# Design review: a minibinder against indole-3-glycerol phosphate synthase

The starting design was an 81-residue minibinder with two helices and three strands. Its target was indole-3-glycerol phosphate synthase, a tryptophan biosynthesis enzyme, from an unclassified Candidatus Omnitrophota bacterium. All structures and binding effects here were computed, not measured, and may be mistaken.

Target sequence: MKNFLQDIIILKRKEVDALKSKRAITEFVDSKRLLRGIRPFKKAISSGEELNLIAEIKKKSPSFKRNFFRKLDITTIANIYKAEGAKAISVLTDKKFFSGNILHINEVKRAVDMPVLRKDFIIDEYQVYESRYFGADAILLIARILSVDQIKSFMHLAKKINMDAIIEIHDEFDLEKALLSGADIIGVNNRDLETFIISMDTAYRLIPKIPKEIITISESGISTNEDIGKLRKAGVNAVLIGGAFLGADDIAGKIKEIMQ

Starting binder: DESFLESYRELQERFRKIAKEYGDDNPVMMMLEDDGEVNFFYINGDEVESGSLNVDREKLEENIEKILEAFKEWLEEVRRQ

Predicted structure:
């Protein structure tokens, strides 16, 4: 069966291989940048008694009818997110599918003093070093596309260079991988990566199965205060929200509406 | 919410049928974002073509035909390139 997620990963592999031919991994590994600008992501999203917000910045796909999205003002959005109480910022860096750019990470970090998650398809240790080099404080490791050994290896490397890793799960099999890998942060993504169907039932089914000592994030499909209320009762530590905020005329007002 | 998921599943099923009917075996994908943006992707070798439109997410059922018609037109255009 043809799987679009596999096609994404094939293209990502080609991208990484091209990057390696242009810039050797030793330029990252030996860089003093690995030691600077560390902001503890895990602590920021798990502190206090309240549900913490990870607010996502993404550039919308080009559209003939949405010209104002061609000039995403990252500084303005990041400052709104900080002012409205976000504890961390997520940055989509995949160029081909999300119009992302890894340089946006540092742009956010210059604008606000918050930890930054790199949202991308991490499949190679090159990208783990690259992430820290460009200022990421956390990376995403998708259990659906990685083996237990890869997850362990990338988590170990991330820790060694002062990043947290979120292990993203979509079902019970992904959860088993995350637990076997020793995950300390799990993200439950309500969007199925094979069908692209979004269902909050995924969060309600999986969250009770996650050991309480593991920091838990709920992603996708969160658009109302009612959603937040249910997730708060389920005991998640944080929510990751982007599109619901960025689609509003008044972003700050939408954050207040959803998060109150 | 259950009604929304049923409409989304119908949309995805019909999207896949159109992609297969008009197909050249290149991968295509459709995603509906939280803000009502519908994104289309088409992979040809190392290149990715994308298109989008916005719909009222709360009225997804009413917009299925509009989305699918936009997809057909977009797919035909990108394949000519």
């Amino acid at each position: 069966m043809k799987n679009f997620l596999q096609d994404i990963i094939i293209l990502k592999r080609k991208e990484v291989d091209a990057l390696k031919s242009k810039r050797a991994i030793t330029e990252f590994v030996d860089s003093k940048r690995l030691l600077r600008g560390i902001r503890p992501f895990k602590k920021a999203i798990s502190s206090g008694e309240e549900l913490n917000l990870i607010a996502e910045i993404k550039k919308k796909s080009p559209s003939f009818k949405r010209n104002f999205f061609r000039k995403l003002d990252i500084t303005t959005i990041a400052n709104i997110y900080k002012a409205e109480g976000a504890k961390a910022i997520s940055v989509l860096t995949d160029k081909k599918f999300f119009s992302g750019n890894i340089l946006h990470i540092n742009e956010v970090k210059r604008a606000v003093d918050m930890p930054v998650l790199r949202k991308d398809f991490i499949i190679d240790e090159y990208q783990v070093y690259e992430s820290r080099y460009f200022g990421a404080d956390a990376i995403l490791l998708i259990a659906r596309i990685l083996s237990v050994d890869q997850i362990k290896s990338f988590m170990h490397l991330a820790k060694k260079i002062n990043m947290d890793a979120i292990i993203e799960i979509h079902d019970e099999f992904d959860l088993e991988k995350a637990l076997l890998s020793g995950a300390d942060i799990i993200g439950v993504n309500n969007r199925d990566l094979e069908t692209f169907i979004i269902s909050m039932d995924t969060a309600y089914r999986l969250i009770p199965k996650i050991p309480k000592e593991i920091i838990t994030i709920s992603e996708s499909g969160i658009s109302t205060n009612e959603d937040i209320g249910k997730l708060r009762k389920a005991g998640v530590n944080a929510v990751l929200i982007g599109g619901a905020f960025l689609g509003a005329d008044d972003i700050a007002g939408k954050i207040k509406e959803i998060m109150q | 919410d259950e009604s929304f998921l049923e409409s989304y599943r119908e949309l995805q099923e019909r999207f896949r049928k159109i992609a297969k009917e008009y197909g050249d075996d290149n991968p295509v994908m459709m995603m509906l974002e939280d803000d009502g943006e519908v994104n289309f992707f088409y992979i040809n070798g190392d290149e990715v073509e994308s298109g989008s439109l916005n719909v009222d997410r709360e009225k997804l059922e009413e917009n299925i035909e509009k989305i699918l018609e936009a997809f057909k037109e977009w797919l035909e255009e990108v394949r000519r390139q």

The binder's first helix lay along the target loop from F196 to S199. Its strands covered a hydrophobic patch formed by target F4, F97 and F196, while binder E33, D35 and D46 formed salt bridges with target lysines and an arginine. Each mutant was compared with the reference, the best design up to that point. Swaps always refer to binder residues.

## 1. R9->M/M30->Q/N54->H

Binder R9 packed against target I197, while M30 and N54 only grazed target F196 and R66, respectively. The mutant was predicted to bind far more weakly. It had no reliable pose, so no single swap could be blamed.

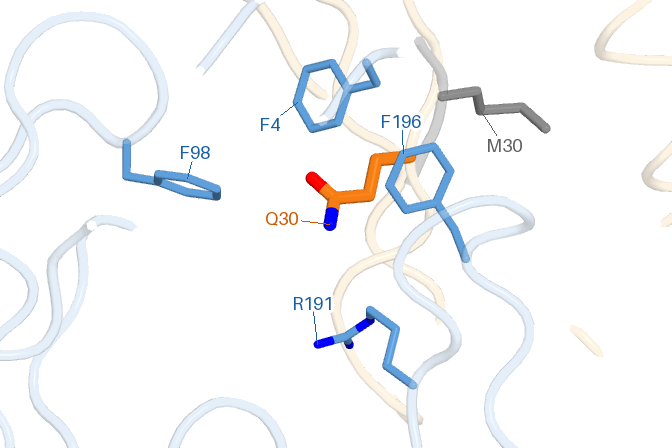
M30->Q near target F4, F98, R191 and F196, with the old side chain gray, the new one orange and target residues blue. Throughout, dashed lines are the polar contacts of just the one model drawn; the text follows the consensus of the predictions, so the two can differ.

## 2. Q12->S/D34->E/V48->L

Binder Q12 brushed target T195 and F196, D34 rested on target G243, and V48 sat against target K96 and F97. Computed binding went down. The complex could not be placed with confidence, leaving the cause open.

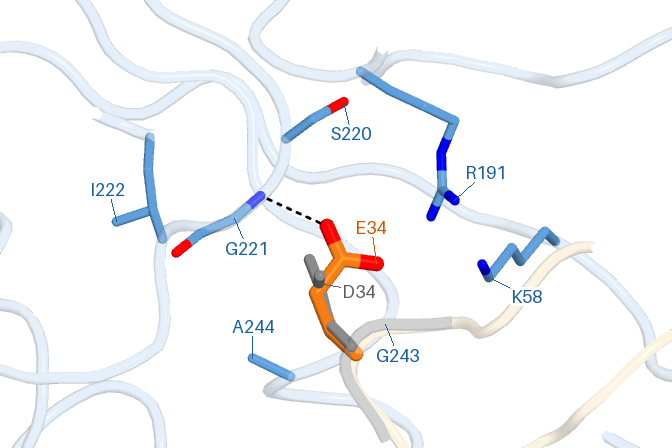
D34->E among target K58, R191, S220, G221 and G243.

## 3. Y8->L/D25->N/D34->N

Binder Y8 lay against target F196 and I197 and hydrogen-bonded to the F196 backbone. D25 had no lasting contact, and D34 touched target G243. Together the swaps were predicted to be harmless.

Binder L8 lost the tyrosine's contacts, R9 left target I197, and N34 settled against target G221. New links from binder Q12 to the target T195 backbone and from binder E37 to target K60 may have compensated.

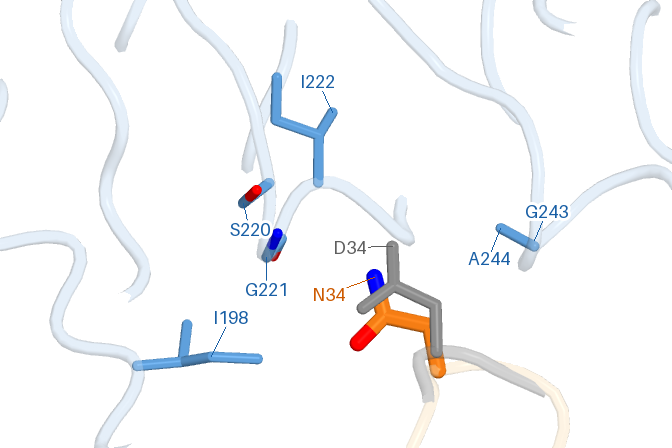
D34->N near target S220, G221 and G243.

## 4. V28->T/M29->A

In the first strand, binder V28 skimmed target F4, and M29 packed against target F4 and F196. The pair was predicted to boost binding greatly, and this mutant became the reference.

Both positions kept their partners, and binder Q12 gained a hydrogen bond to the target T195 backbone. Alanine may have let the strand sit more comfortably against the aromatic rings, but the contacts hardly explained so large a gain, and neither swap was tested alone.

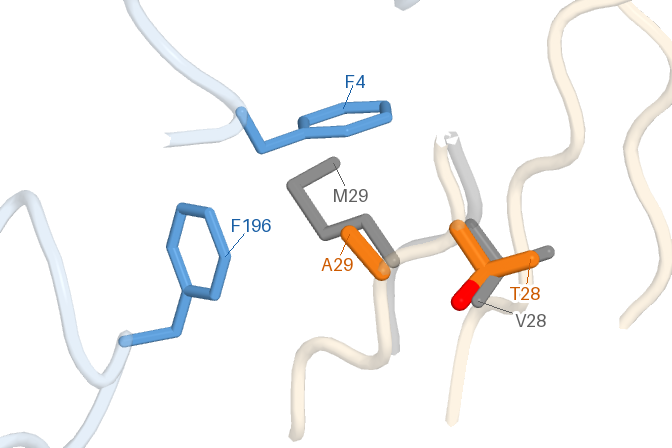
V28->T/M29->A facing target F4 and F196.

## 5. M31->D

Binder M31 rested on the ring of target F196. The mutant underperformed badly in silico and yielded no dependable pose. Aspartate probably removed useful hydrophobic packing and forced a charge into a place where shedding water was costly.

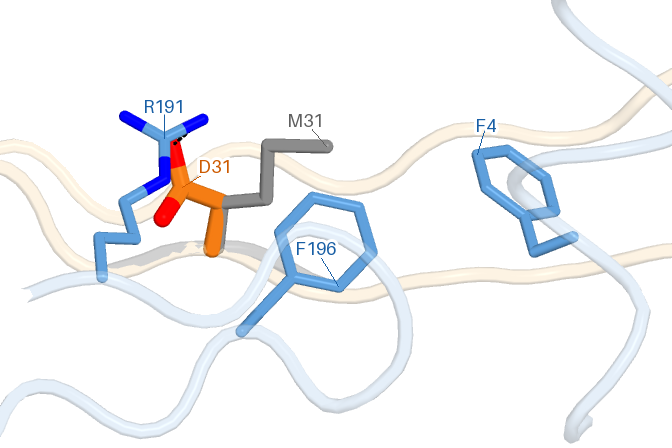
M31->D near target F4, R191 and F196.

## 6. R9->K

Binder R9 leaned on target I197 from the first helix. Computed binding held steady. Lysine kept the contact, suggesting that the hydrocarbon stretch of either side chain could serve.

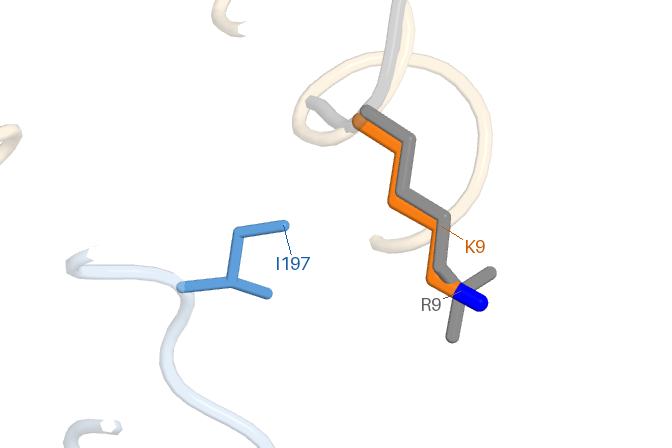
R9->K beside target I197.

## 7. E37->R/N39->D/A70->V

Binder E37 lay against target K60 and hydrogen-bonded to the target S61 backbone. N39 also bonded to target S61, and A70 touched target F64. The combination was predicted to be harmful.

Binder R37 brought a positive charge close to target K58, while D39 and V70 made no lasting contact. Repulsion and lost hydrogen bonds were both plausible causes.

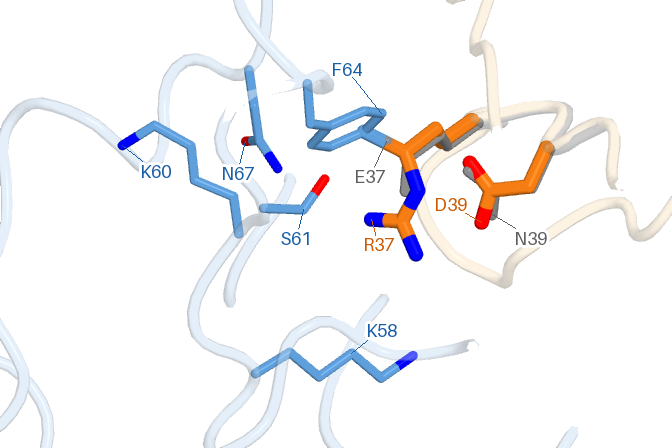
E37->R/N39->D near target K58, K60, S61 and F64.

## 8. W74->L

Binder W74, in the second helix, packed against target F64. The swap was predicted to diminish binding.

Leucine lost that contact. Binder E37 and N39 also lost their bonds to target S61, and binder L5 left target S199. The large ring probably helped seat the binder against the target loop carrying S61 and F64.

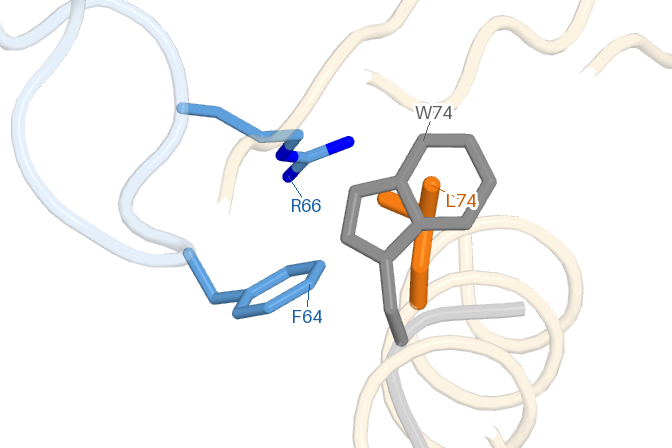
W74->L near target F64 and R66.

## 9. L5->A/F41->Y

Binder L5 touched target S199, and F41 nestled against target F4 and F97. This mutant underperformed in silico.

Binder Y41 kept both partners and added a hydrogen bond to the target F97 backbone, whereas A5 no longer reached the target. Either the lost packing or the cost of burying a hydroxyl could have outweighed the new bond.

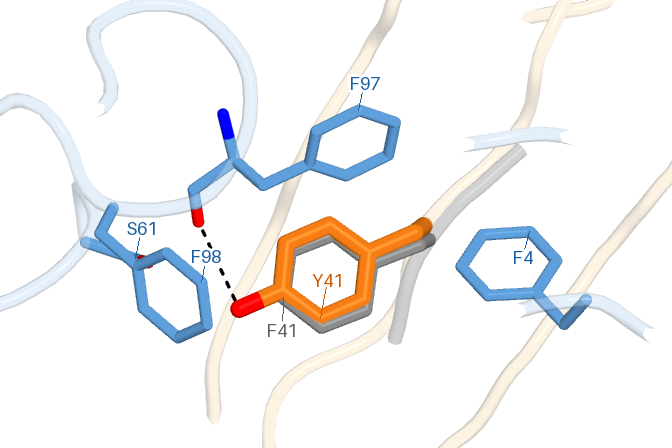
F41->Y among target F4, S61, F97 and F98.

## 10. S52->Y/A70->M

Binder S52 hydrogen-bonded to the backbone of target S61 and P62, and its own backbone paired with target P62 and F64. A70 touched target F64. Computed binding fell sharply.

Binder M70 still met target F64, but Y52 merely rested on target S61, without the serine's bonds. Binder L5, Q12 and N39 lost contacts too. Tyrosine was probably too bulky for close backbone pairing, although methionine may have contributed.

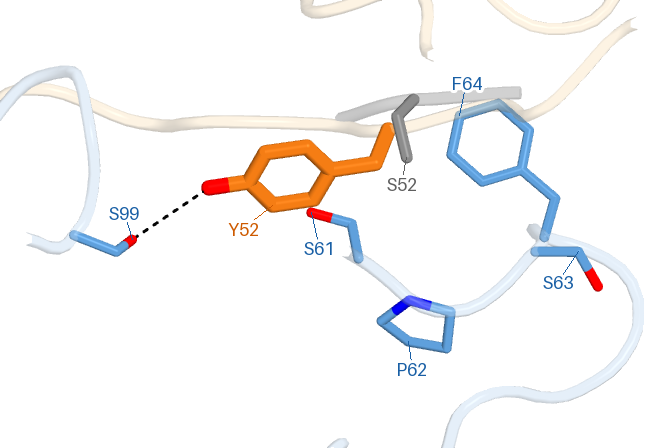
S52->Y beside target S61, P62, S63 and F64.

## 11. F4->M

The binder's own F4 made only glancing contact with target I198. The swap was predicted to be harmless. Methionine had no lasting partner, while binder Q12 picked up target I197, so position 4 appeared peripheral.

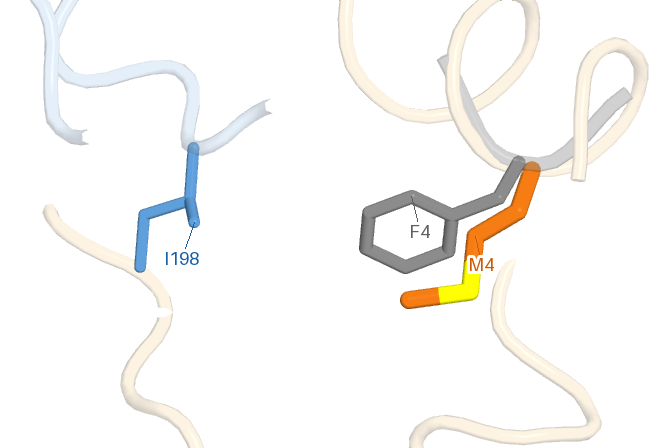
Binder F4->M near target I198.

## 12. Y8->R/L32->Q/F41->W

Binder Y8 contacted target F196 and I197, the L32 backbone bonded to target R191, and F41 met target F4 and F97. The mutant was predicted to bind much more weakly.

The pose shifted. Binder R8 kept only target I197, Q32 lay against target R191 and F196, and W41 spread onto target F98 and F196 and bonded to the F97 backbone. Meanwhile, binder L5, R9 and P27 lost contacts. The larger ring may have levered the binder out of place, though no swap was isolated.

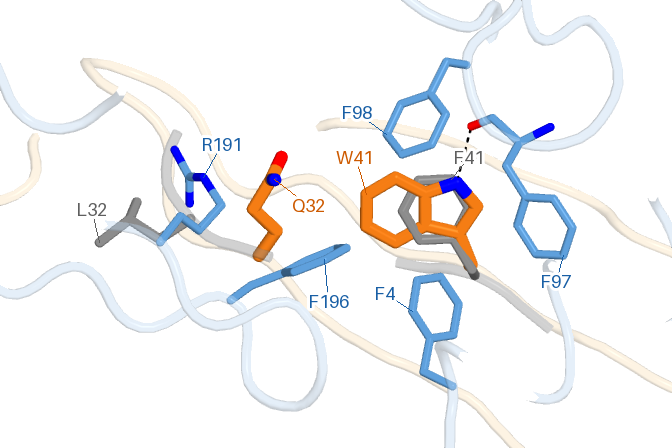
L32->Q/F41->W among target F4, F97, F98, R191 and F196.

## 13. D34->E/D35->S/N54->Q

Binder D34 touched target G221 and bonded to its backbone. D35 formed a salt bridge with target K60 and rested on target G243, while N54 grazed target K60. Computed binding went up, and the mutant became the reference.

Binder E34 kept the bond and also reached target A244. S35 gave up the salt bridge, Q54 stayed marginal, and Q12 gained target I197. Glutamate's extra length may have improved the fit, but it had also appeared in mutant 2, so any benefit could depend on the accompanying swaps.

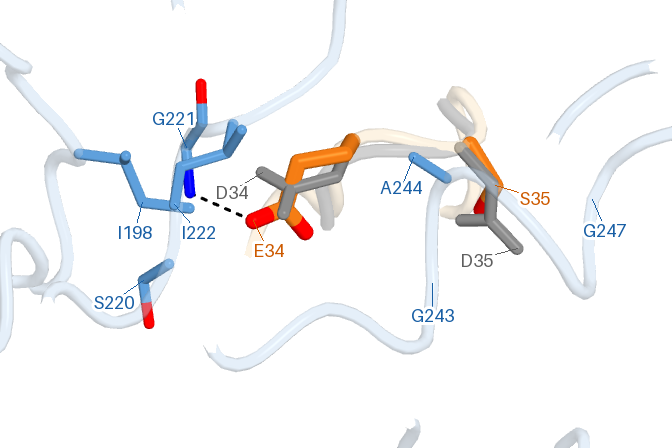
D34->E/D35->S near target S220, G221, G243, A244 and G247.

## 14. Y8->Q

Binder Y8 packed against target I197 and bonded to the target F196 backbone. The mutant outperformed the reference in silico and replaced it.

Glutamine kept the packing and bonded instead to the target I198 backbone, although binder L5 lost target S199 and Q12 lost its bond to target T195. A flexible amide probably suited this loop's backbone better than the rigid phenol did. Neither leucine nor arginine had made that bond.

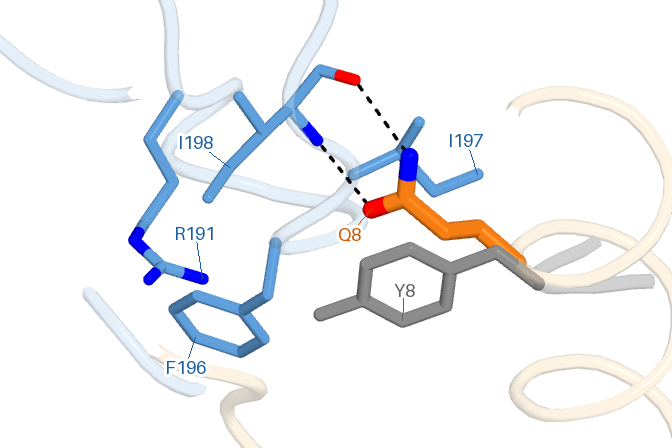
Y8->Q beside target F196, I197 and I198.

## 15. L53->V/R80->A

Neither binder L53 nor R80 had a lasting target contact. Computed binding was essentially unchanged. Both replacements stayed off the interface, and a regained bond from binder E37 to the target S61 backbone brought no evident benefit.

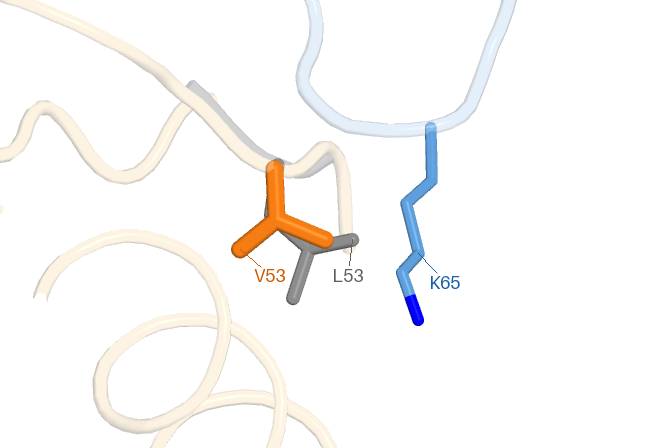
L53->V near target K65.

## 16. Y42->R/V55->I

Binder Y42, in the second strand, and V55, in a loop, did not engage the target. The mutant performed like the reference in silico. The new side chains also made no steady contact, which probably explained the tolerance, though binder I43 touched target D7 again.

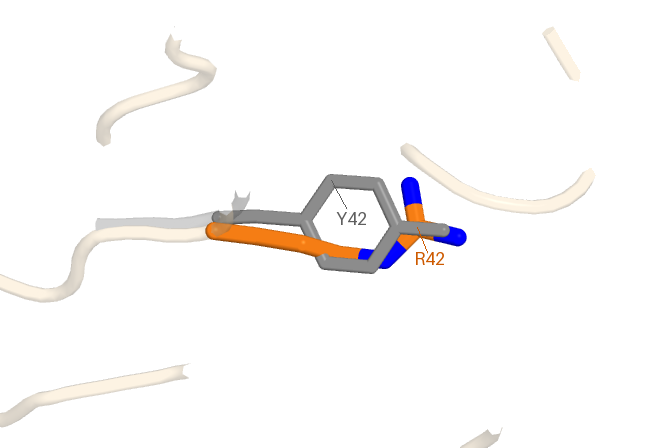
Y42->R, with no target residue close enough to show.

## 17. S50->Q/A70->G

Binder S50 lightly touched target S61 and P62, and A70 brushed target F64. The swaps were predicted to be neutral, so the reference stayed.

Binder Q50 and E37 both gained hydrogen bonds to target S61, while G70 remained marginal. Exposed hydrogen bonds may have added little, or glycine may have offset them by loosening the helix.

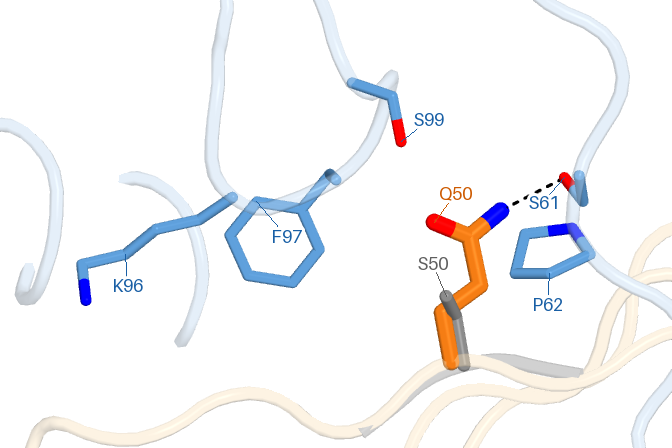
S50->Q near target S61, P62, K96 and F97.

## What the predictions favored

The best design was mutant 14, carrying Y8->Q/V28->T/M29->A/D34->E/D35->S/N54->Q. It was predicted to bind far more tightly than the starting design, with a confidently modelled interface.

Final binder: DESFLESQRELQERFRKIAKEYGDDNPTAMMLEESGEVNFFYINGDEVESGSLQVDREKLEENIEKILEAFKEWLEEVRRQ

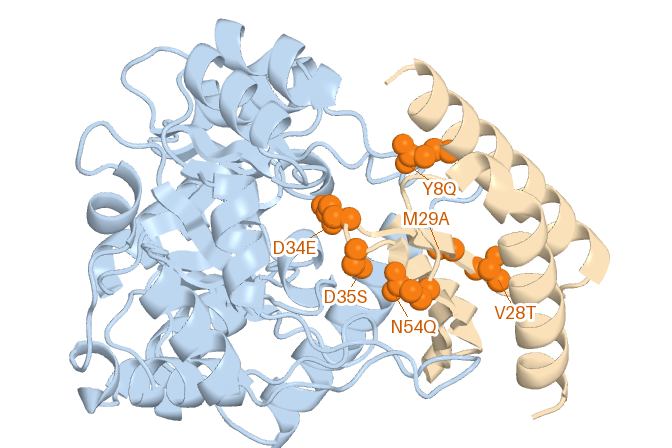
The final complex, with the target pale blue, the binder pale orange and the changed side chains as orange spheres.

The predictions favored well-fitted nonpolar side chains over target F4, F97 and F196: a small alanine at binder 29, paired with T28, methionine at 31, and the original F41, I43 and V48. Target F64 was best met by the large ring of binder W74.

Around that core, the models favored polar groups that reached the target backbone: binder Q8 at target I198, E34 at target G221, and a small S52 at target P62. Binder N39 held target S61, and either arginine or lysine at binder 9 covered target I197. Acidic side chains matched the target's basic ones, with binder E33 pairing with target K58 and R191, and binder D46 with target K14.

The clearest things to avoid were aspartate at binder 31 and shrinking W74 to leucine. Grouped swaps also cautioned against a positive charge at 37, bulk at 52 and larger rings at 41. Extra contacts alone did not raise computed binding, especially when existing ones were lost.